Phe61 is the residue to notice first: a greasy aromatic at the end of a helix, on a surface otherwise crowded with positive charge. Beside it runs the short loop Gly62, Tyr63, Gly64; along the helix before it lie Arg51, Arg54, Arg55, Arg56 and Lys59. The target is a helix-turn-helix transcriptional regulator from Actinomyces, possibly one domain of it, and such proteins typically bind DNA. The binder is an antibody Fv with a heavy and a light chain. Every structure and every outcome here is computed by a model; no assay has tested any of it.

Target: MMRASSASRPDLVLSALLVDQAEPWVTTTRRLARSGASAREAARALDWSERTLRRRMLKNFGYGYATLVRVERAHRARSLLQRGLSPADVSAMTGYADQSHLTREFARMVGVTPAQFSEAAKRSTLLPSGSSTVA

Starting design: VH: EVKLVESGGGLVQPGGSLRLSCATSGFTFSDYHMAWVRQPPGKALEWLAFIDRELEDSTTDYSASVKGRFTISRDNSQSILYLQMNTLRAEDSATYYCARNDFRNPEDVYWGQGTLVTVSA VL: QVLMTQTPLSLPVSLGDQASISCRSSQSLQLSPDDNDLEWYLQKPGQSPKLLIYKASNRASGVPDRFSGSGSGTDFTLKISRVEAEDLGVYYCFQDLFDYATFGGGTKLEIK

Folding the sequences together gives this model.
């Protein structure tokens, strides 16, 4: 559905969803990121140093915990856009400072702008929530 | 092909400074973290510092042996990695290597040929 | 700081011998039951280091199957089943899991 060639960048939201969920710390770390916990709070919850958390994050996700927080926010924004909400409403609901902030972050994390994503979702025939089923 | 070429080594006096460069090609430099490793003549390899990719805000980390004296940096527009070495000591004499690695895919690792730094009065 | 202790420091062999190199870390390198953050490098004279083994037991692309890595936690072993001339050089274990990365002291594989 989405054209891969237009962004050239990997979809960091999809990458996070493909990390092996069999390890309890992965599930815990994603939950903490979704809740907005700081890197310090997440490391403490795992009984790790912040440096250990960063190294394990880099090895398993390919990016650090602070980036995962941004990725999880973009994941929620993606789900709301798939459900038909406007970028303005999505920005307000997901804690971006404004619609411009949503646009930059979403493009960075997902590989296309919110507008491009919404247009592609409209052209998908009767796919009730293709992207959100991965989560 | 991935290529890493260090330069800027040479003879320097104790207390002096030197800046090493690592010119890179064959990959999208800004997408990779980079590291410096040194090897004194006849001795073991010693990891020194790394700098993360642009996505990670180019976050840096240093070994205790060089923290506060050395600074790793990158120029993503020119695809060059740097090591600024200040307050040099005799024990800093070594061949200095730059390296690209990938934490997620460790076999995706590349090293330069090294540049020699000699700290001698 | 994680200390990486290699033994032996020098390993003289004849061609065709088996060789075994030990690496011990001061802290566990285990990320999960099947995942340990331990790499083995070979540095031949005048060359940059080359990766042989990653995650304790996985051979890097192009590395012959006479090389095998094993171990978990704090104790790791690199074995060479039949040493060839191209295998000579200095072997290093390496970790980058904790505060900063650490190499072992090296093991020189050389001809008797």

Numbering runs sequentially along each chain. In the starting model, heavy Glu56 pairs with target Arg54 and reaches the Gly62–Gly64 loop, heavy Phe103 covers Leu58, and light Asp37 and Asp96 both pair with Lys59. This design is the first incumbent.

## Heavy 56 and 104, light 97

Would heavy E56K/R104S with light L97Q be a favourable change for binding the target? No, it is predicted to be unfavourable, and the incumbent stays. Heavy Glu56 had a salt bridge with Arg54 and H-bonds to Thr67 and the backbone of Gly64; heavy Arg104 held the backbones of Asn60 and Phe61. Light Leu97 only grazed Arg55 and Arg56. The variant's pose is too uncertain to read new contacts, but Lys56 probably repels this basic surface.

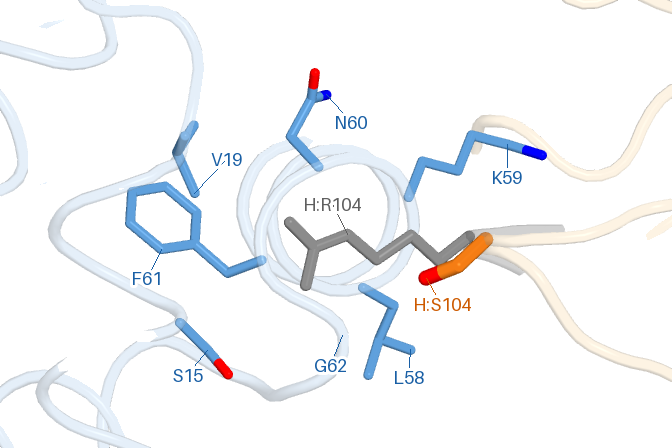
Heavy R104S laid onto the earlier design's pose, with the old side chain gray, the new one orange and target residues including Asn60, Phe61 and Gly62 blue. Dashes in these pictures mark polar contacts in a single prediction; some don't hold up in repeat predictions, and the text doesn't count them.

## Heavy 56 and 103, light 31

Will heavy E56Y/F103D with light L31Y let the binder engage the target more strongly? Less strongly, by the prediction, so the incumbent stays. Glu56 again gives up its acid. Heavy Phe103 had rested on Arg55, Leu58 and Lys59, and light Leu31 on Arg56. No reliable pose shows what replaces them; a likely problem is that charged Asp103 suits greasy Leu58 poorly.

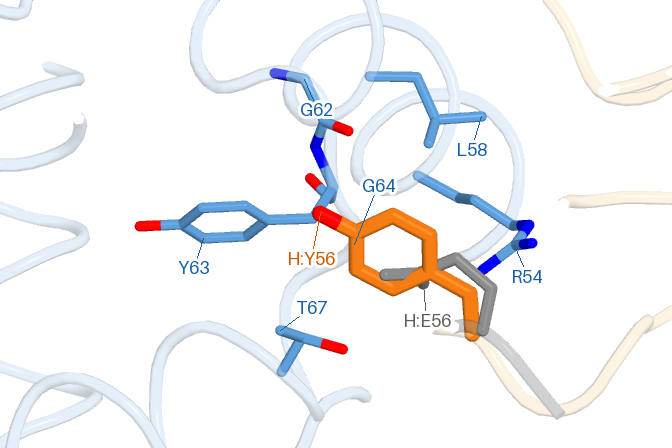
Heavy E56Y laid onto the earlier design's pose, near target residues Arg54, Tyr63, Gly64 and Thr67.

## Heavy 104, light 98 and 101

Where does the variant with heavy R104M and light F98N/A101P land relative to the incumbent? Far above it in predicted binding, and it becomes the new incumbent. Heavy Arg104 trades its backbone H-bonds for Met104's contact with Asn60, Phe61 and Gly62. Light Asn98 H-bonds to Arg56, where Phe98 made only faint contacts, and light Pro101 now touches Arg55. Light Asp96 swaps its salt bridge from Lys59 to Arg55, while heavy Glu56 loses its own with Arg54. Greasy Met104 may simply suit Phe61 better than a charge does, though the three substitutions share the credit.

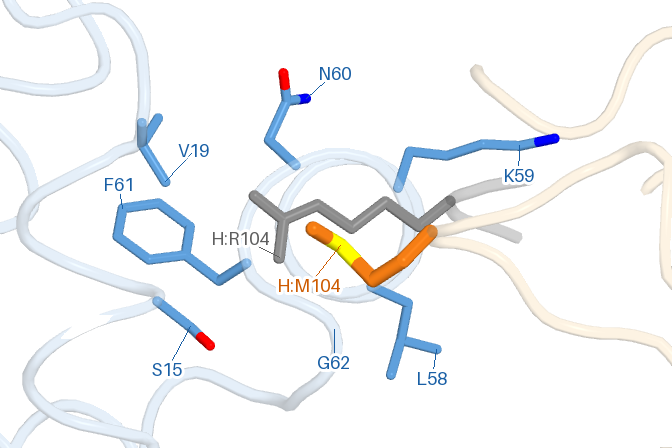
Heavy R104M beside target residues Asn60, Phe61 and Gly62.

## Heavy 53, light 97

Does heavy R53Y with light L97Y make the binder bind better? No, it is predicted to bind worse, and the incumbent stays. Yet Tyr53 keeps the H-bond to the backbone of Gly62 that Arg53 made, and light Tyr97 stays against Arg56 and adds an H-bond to it. Elsewhere, heavy Phe103 leaves Arg55 and light Asp99 loses its backbone H-bond to Thr52, while heavy Phe50 gains Leu58 and heavy Leu55 gains Thr67. These mixed contacts don't explain the result.

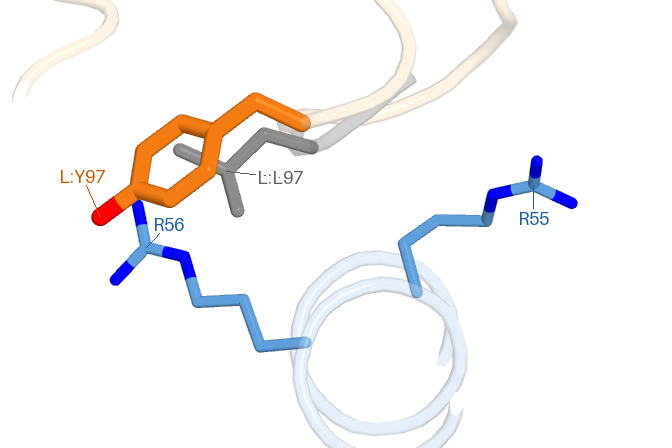
Light L97Y near target residues Arg55 and Arg56.

## Light 31 and 98

What does light L31K/N98Y do to affinity for the target? It reduces it, the model predicts, and the incumbent stays. Leu31 had only loose contacts, including Arg56 and Asn60, and Lys31 is equally loose. Asn98 had an H-bond to Arg56; Tyr98 merely brushes Thr52, Arg55 and Arg56. A new contact between light Asp99 and Arg51 does not rescue the variant. Lys31 plausibly hurts by bringing positive charge near Arg56 and Lys59.

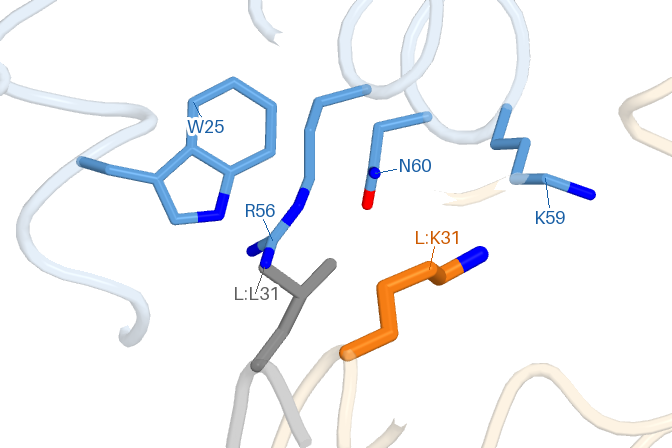
Light L31K near target residues Trp25, Arg56, Lys59 and Asn60.

## Heavy 31, light 98

Does heavy D31T with light N98L improve or worsen binding? It worsens it, on the prediction, so the incumbent stays. Heavy Asp31 had little to lose, just a glancing contact with Arg9 that Thr31 lacks. Light Asn98 gives up its H-bond to Arg56, and Leu98 only skims Thr52. Light Asp96 does gain a backbone H-bond to Lys59. The likelier cost is at light 98, since leucine's side chain cannot H-bond.

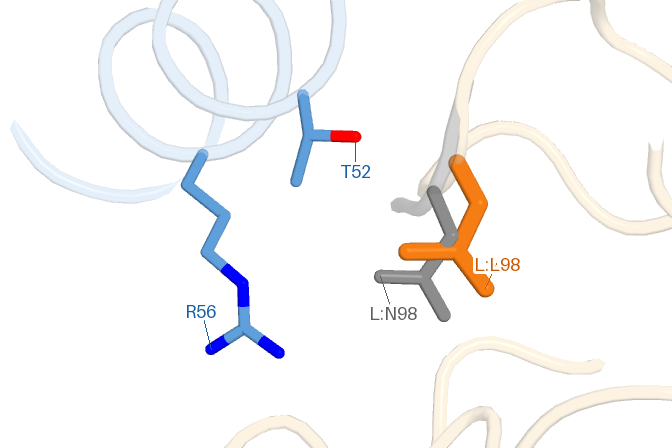
Light N98L near target residues Thr52 and Arg56.

## Heavy 103, light 31

Is heavy F103I with light L31I a favourable change? Unfavourable, by the prediction, and the incumbent stays. Ile103 still covers Leu58 and Lys59 but leaves Arg55. Light Ile31 is as loosely placed as Leu31 was. Heavy Met104 and light Leu97 both move onto Lys59, without saving the variant. Perhaps this spot wants an aromatic ring, which isoleucine lacks.

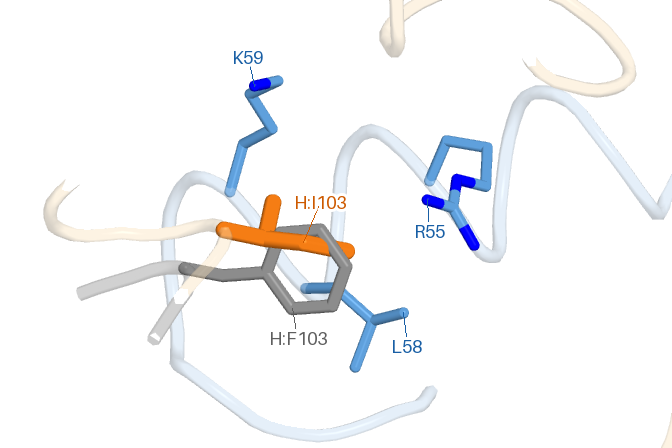
Heavy F103I beside target residues Arg55, Leu58 and Lys59.

## Heavy 50, light 99

Will heavy F50Y with light D99N bring stronger engagement? About the same strength is predicted, so the incumbent stays. Phe50 had rested on Arg54; Tyr50 just grazes Arg55. Light Asp99's backbone H-bond to Thr52 disappears, leaving Asn99 with weak contacts to Arg51, Thr52 and Arg55. Heavy Leu55 picks up Thr67, which may offset part of the loss.

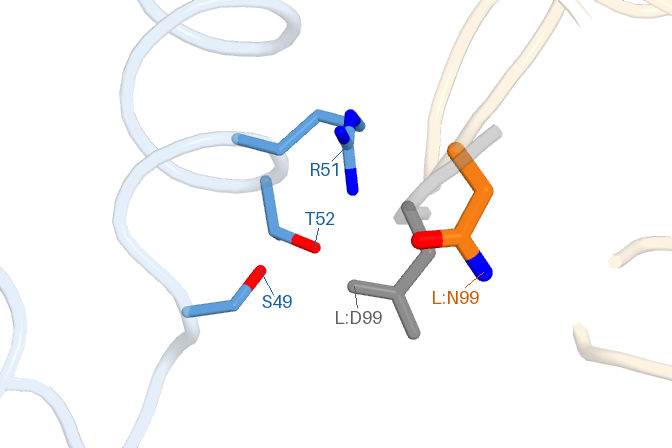
Light D99N near target residues Ser49, Arg51 and Thr52.

## Heavy 52 and 56, light 37

Where does heavy D52Y/E56Q with light D37S land? Below the incumbent in predicted binding, so nothing is carried forward. Heavy Asp52's salt bridge with Arg54 gives way to Tyr52's contacts with Arg54 and Leu58 and an H-bond to Arg55. Gln56 drops Tyr63, Gly64 and Thr67 for Leu58. Light Ser37 hardly reaches Lys59, which Asp37 had paired with. Heavy Met104 also leaves Phe61. One plausible cost is that serine has no negative charge to offer Lys59.

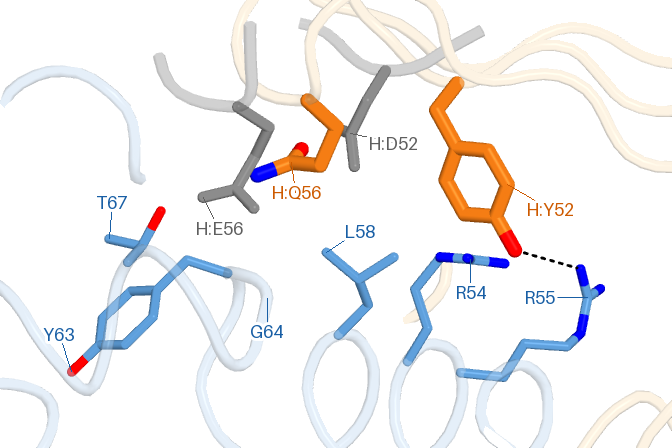
Heavy D52Y/E56Q among target residues Arg54, Arg55, Leu58, Tyr63, Gly64 and Thr67.

## Heavy 52 and 103

Does heavy D52K/F103Y make the binder bind better? No, worse binding is predicted, and the incumbent stays. Lys52 lies along Arg54, where Asp52 made a salt bridge. Tyr103 keeps Leu58 and Lys59 and adds an H-bond to Arg55. Heavy Leu55 even gains a backbone H-bond to Arg70. The suspect is Lys52, whose charge matches Arg54's.

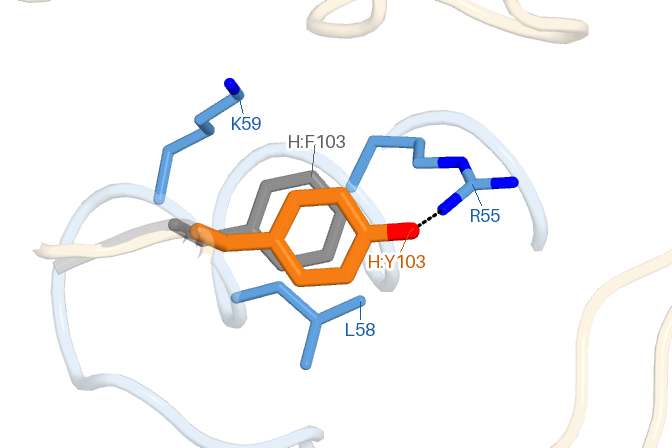
Heavy F103Y beside target residues Arg55, Leu58 and Lys59.

## Heavy 56, light 37 and 97

What does heavy E56K with light D37F/L97W do to affinity? It is predicted to reduce it greatly, and the incumbent stays. At stake were heavy Glu56's grip on Tyr63, Gly64 and Thr67, light Asp37's salt bridge with Lys59, and light Leu97's contact with Arg56. No trustworthy pose shows the replacements. Two acids vanish from a binder facing a basic surface, which probably hurts.

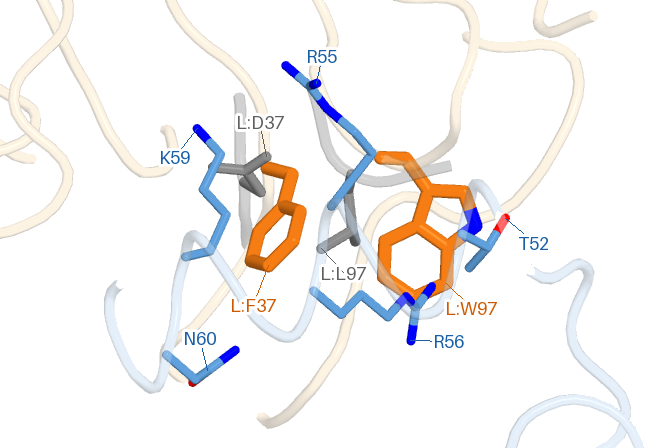
Light D37F/L97W laid onto the earlier design's pose, near target residues Arg55, Arg56, Lys59 and Asn60.

## Heavy 52, light 35

Does heavy D52S with light D35T improve or worsen binding? It improves it, on the prediction, and this variant becomes the incumbent. Surprisingly, Ser52 makes no lasting contact where Asp52 had a salt bridge with Arg54. Light 35 has no steady target contact before or after. Heavy Leu55 gains a backbone H-bond to Arg70, while heavy Asp61 loses its packing against Arg51. The contacts don't clearly account for the gain.

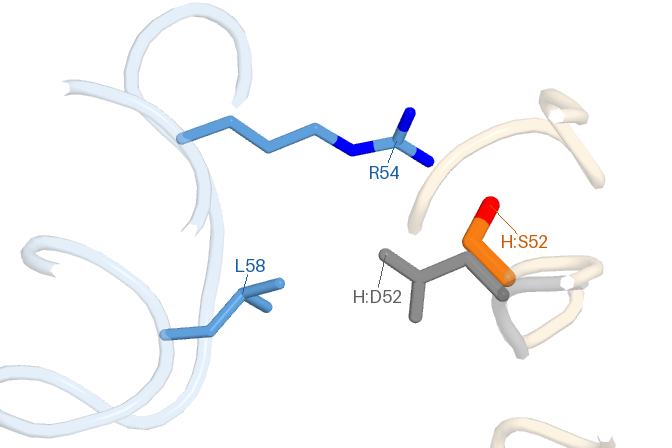
Heavy D52S near target residues Arg54 and Leu58.

## Heavy 103, light 31 and 101

Is heavy F103Y with light L31P/P101M a favourable change? Yes, very favourable by the prediction, and it is the new incumbent. Tyr103 keeps Leu58 and Lys59 but gives up Arg55, which light Met101 now covers more firmly than Pro101 did. Light Pro31 only skims Arg56, where Leu31 had rested on Lys59. Light Asp96 pairs with Lys59 instead of Arg55, and light Leu97 gains a backbone H-bond to Arg56. Methionine's longer, flexible side chain may help cover Arg55, but no substitution is isolated.

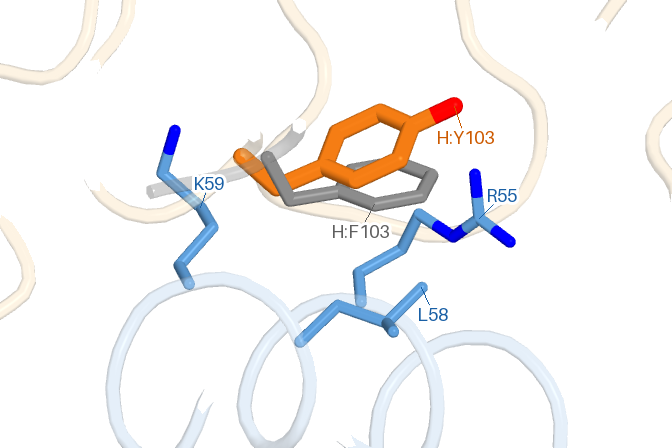
Heavy F103Y, here in the variant with light L31P/P101M, beside target residues Arg55, Leu58 and Lys59.

## Heavy 56, light 97 and 98

Will heavy E56Q with light L97A/N98S strengthen engagement? No, the prediction is much weaker engagement, and the incumbent stays. Gln56 keeps its H-bonds to Thr67 and the backbone of Gly64. Light Ala97 keeps its backbone H-bond to Arg56 but no longer covers Arg56 and Lys59, and light Ser98 loses Asn98's H-bond to Arg56. The whole pose shifts, and heavy Leu55 leaves Arg70, Arg108 and Met109. Alanine is probably too small to fill leucine's place.

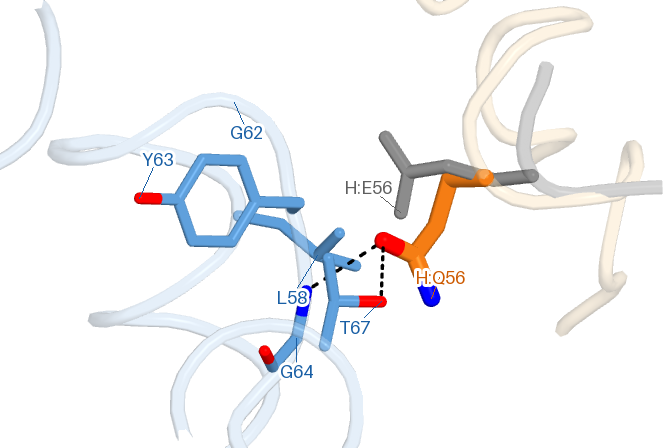
Heavy E56Q, with the old binder laid onto the new pose, near target residues Leu58, Tyr63, Gly64 and Thr67.

## Light 31 and 99

Where does light P31W/D99P land? Far below the incumbent in predicted binding, so the incumbent stays. Trp31 gains contact with Trp25, Arg56 and Asn60. Pro99 still touches Arg51 but loses Asp99's salt bridge with it and the backbone H-bond to Thr52. Light Leu97 also loses its hold on Arg56 and Lys59. Proline's rigid ring may disturb this loop.

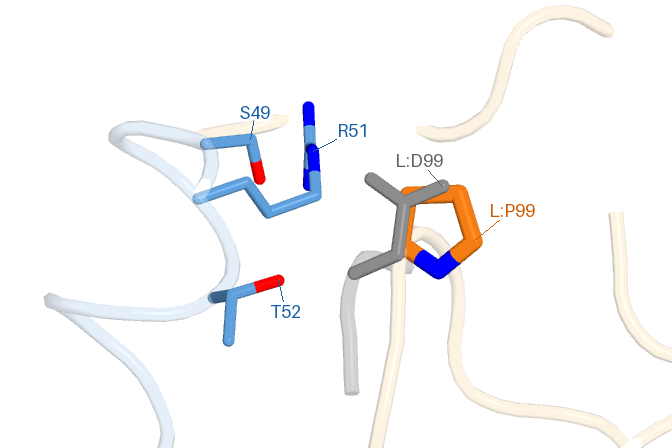
Light D99P near target residues Ser49, Arg51 and Thr52.

## The design that remains

The best design overall is the variant that brought in heavy F103Y and light L31P/P101M, on top of heavy R104M/D52S and light F98N/D35T. It is predicted to bind far better than the start.

Final design: VH: EVKLVESGGGLVQPGGSLRLSCATSGFTFSDYHMAWVRQPPGKALEWLAFISRELEDSTTDYSASVKGRFTISRDNSQSILYLQMNTLRAEDSATYYCARNDYMNPEDVYWGQGTLVTVSA VL: QVLMTQTPLSLPVSLGDQASISCRSSQSLQPSPDTNDLEWYLQKPGQSPKLLIYKASNRASGVPDRFSGSGSGTDFTLKISRVEAEDLGVYYCFQDLNDYMTFGGGTKLEIK

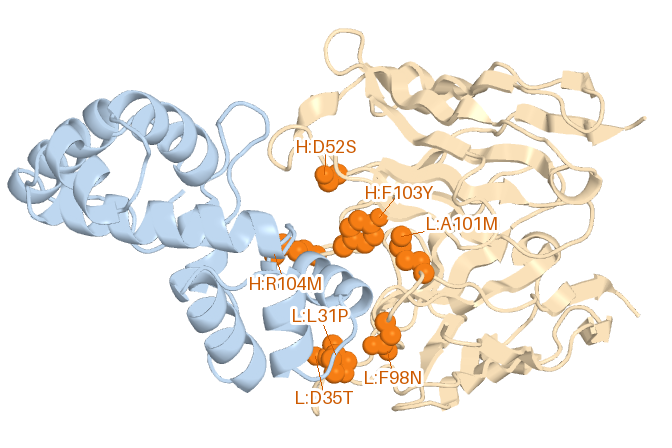
The whole final complex, with the target pale blue, the binder pale orange and the side chains that differ from the start as orange spheres.

## What this target wants from a binder

The predictions favor acids facing the basic helix, but only in certain places. Heavy Glu56 is worth keeping: Lys, Tyr and Gln all appear in losing variants, though never alone. Light Asp37 looks similar, with Ser and Phe both in losing company. Heavy 52 needs no acid: Ser came with a gain, Lys and Tyr with losses. Heavy Asp61 and light Asp96 form salt bridges in the final model but were never varied.

Near Leu58 and Lys59, heavy 103 favors an aromatic, Phe or Tyr; Ile and Asp fared worse in combination. By Phe61, heavy 104 favors greasy Met over Arg, while Ser came with a loss.

On the light chain, Asn98 suits Arg56, and Tyr, Leu and Ser all came with losses. Leu97 is best left alone, since Gln, Tyr, Trp and Ala all came with losses. Met101 looks useful against Arg55. At light 99, Asn came out neutral alongside heavy F50Y, but Pro was in a much worse variant. Above all, avoid adding positive charge: every variant that introduced a lysine was predicted worse, though always alongside other substitutions.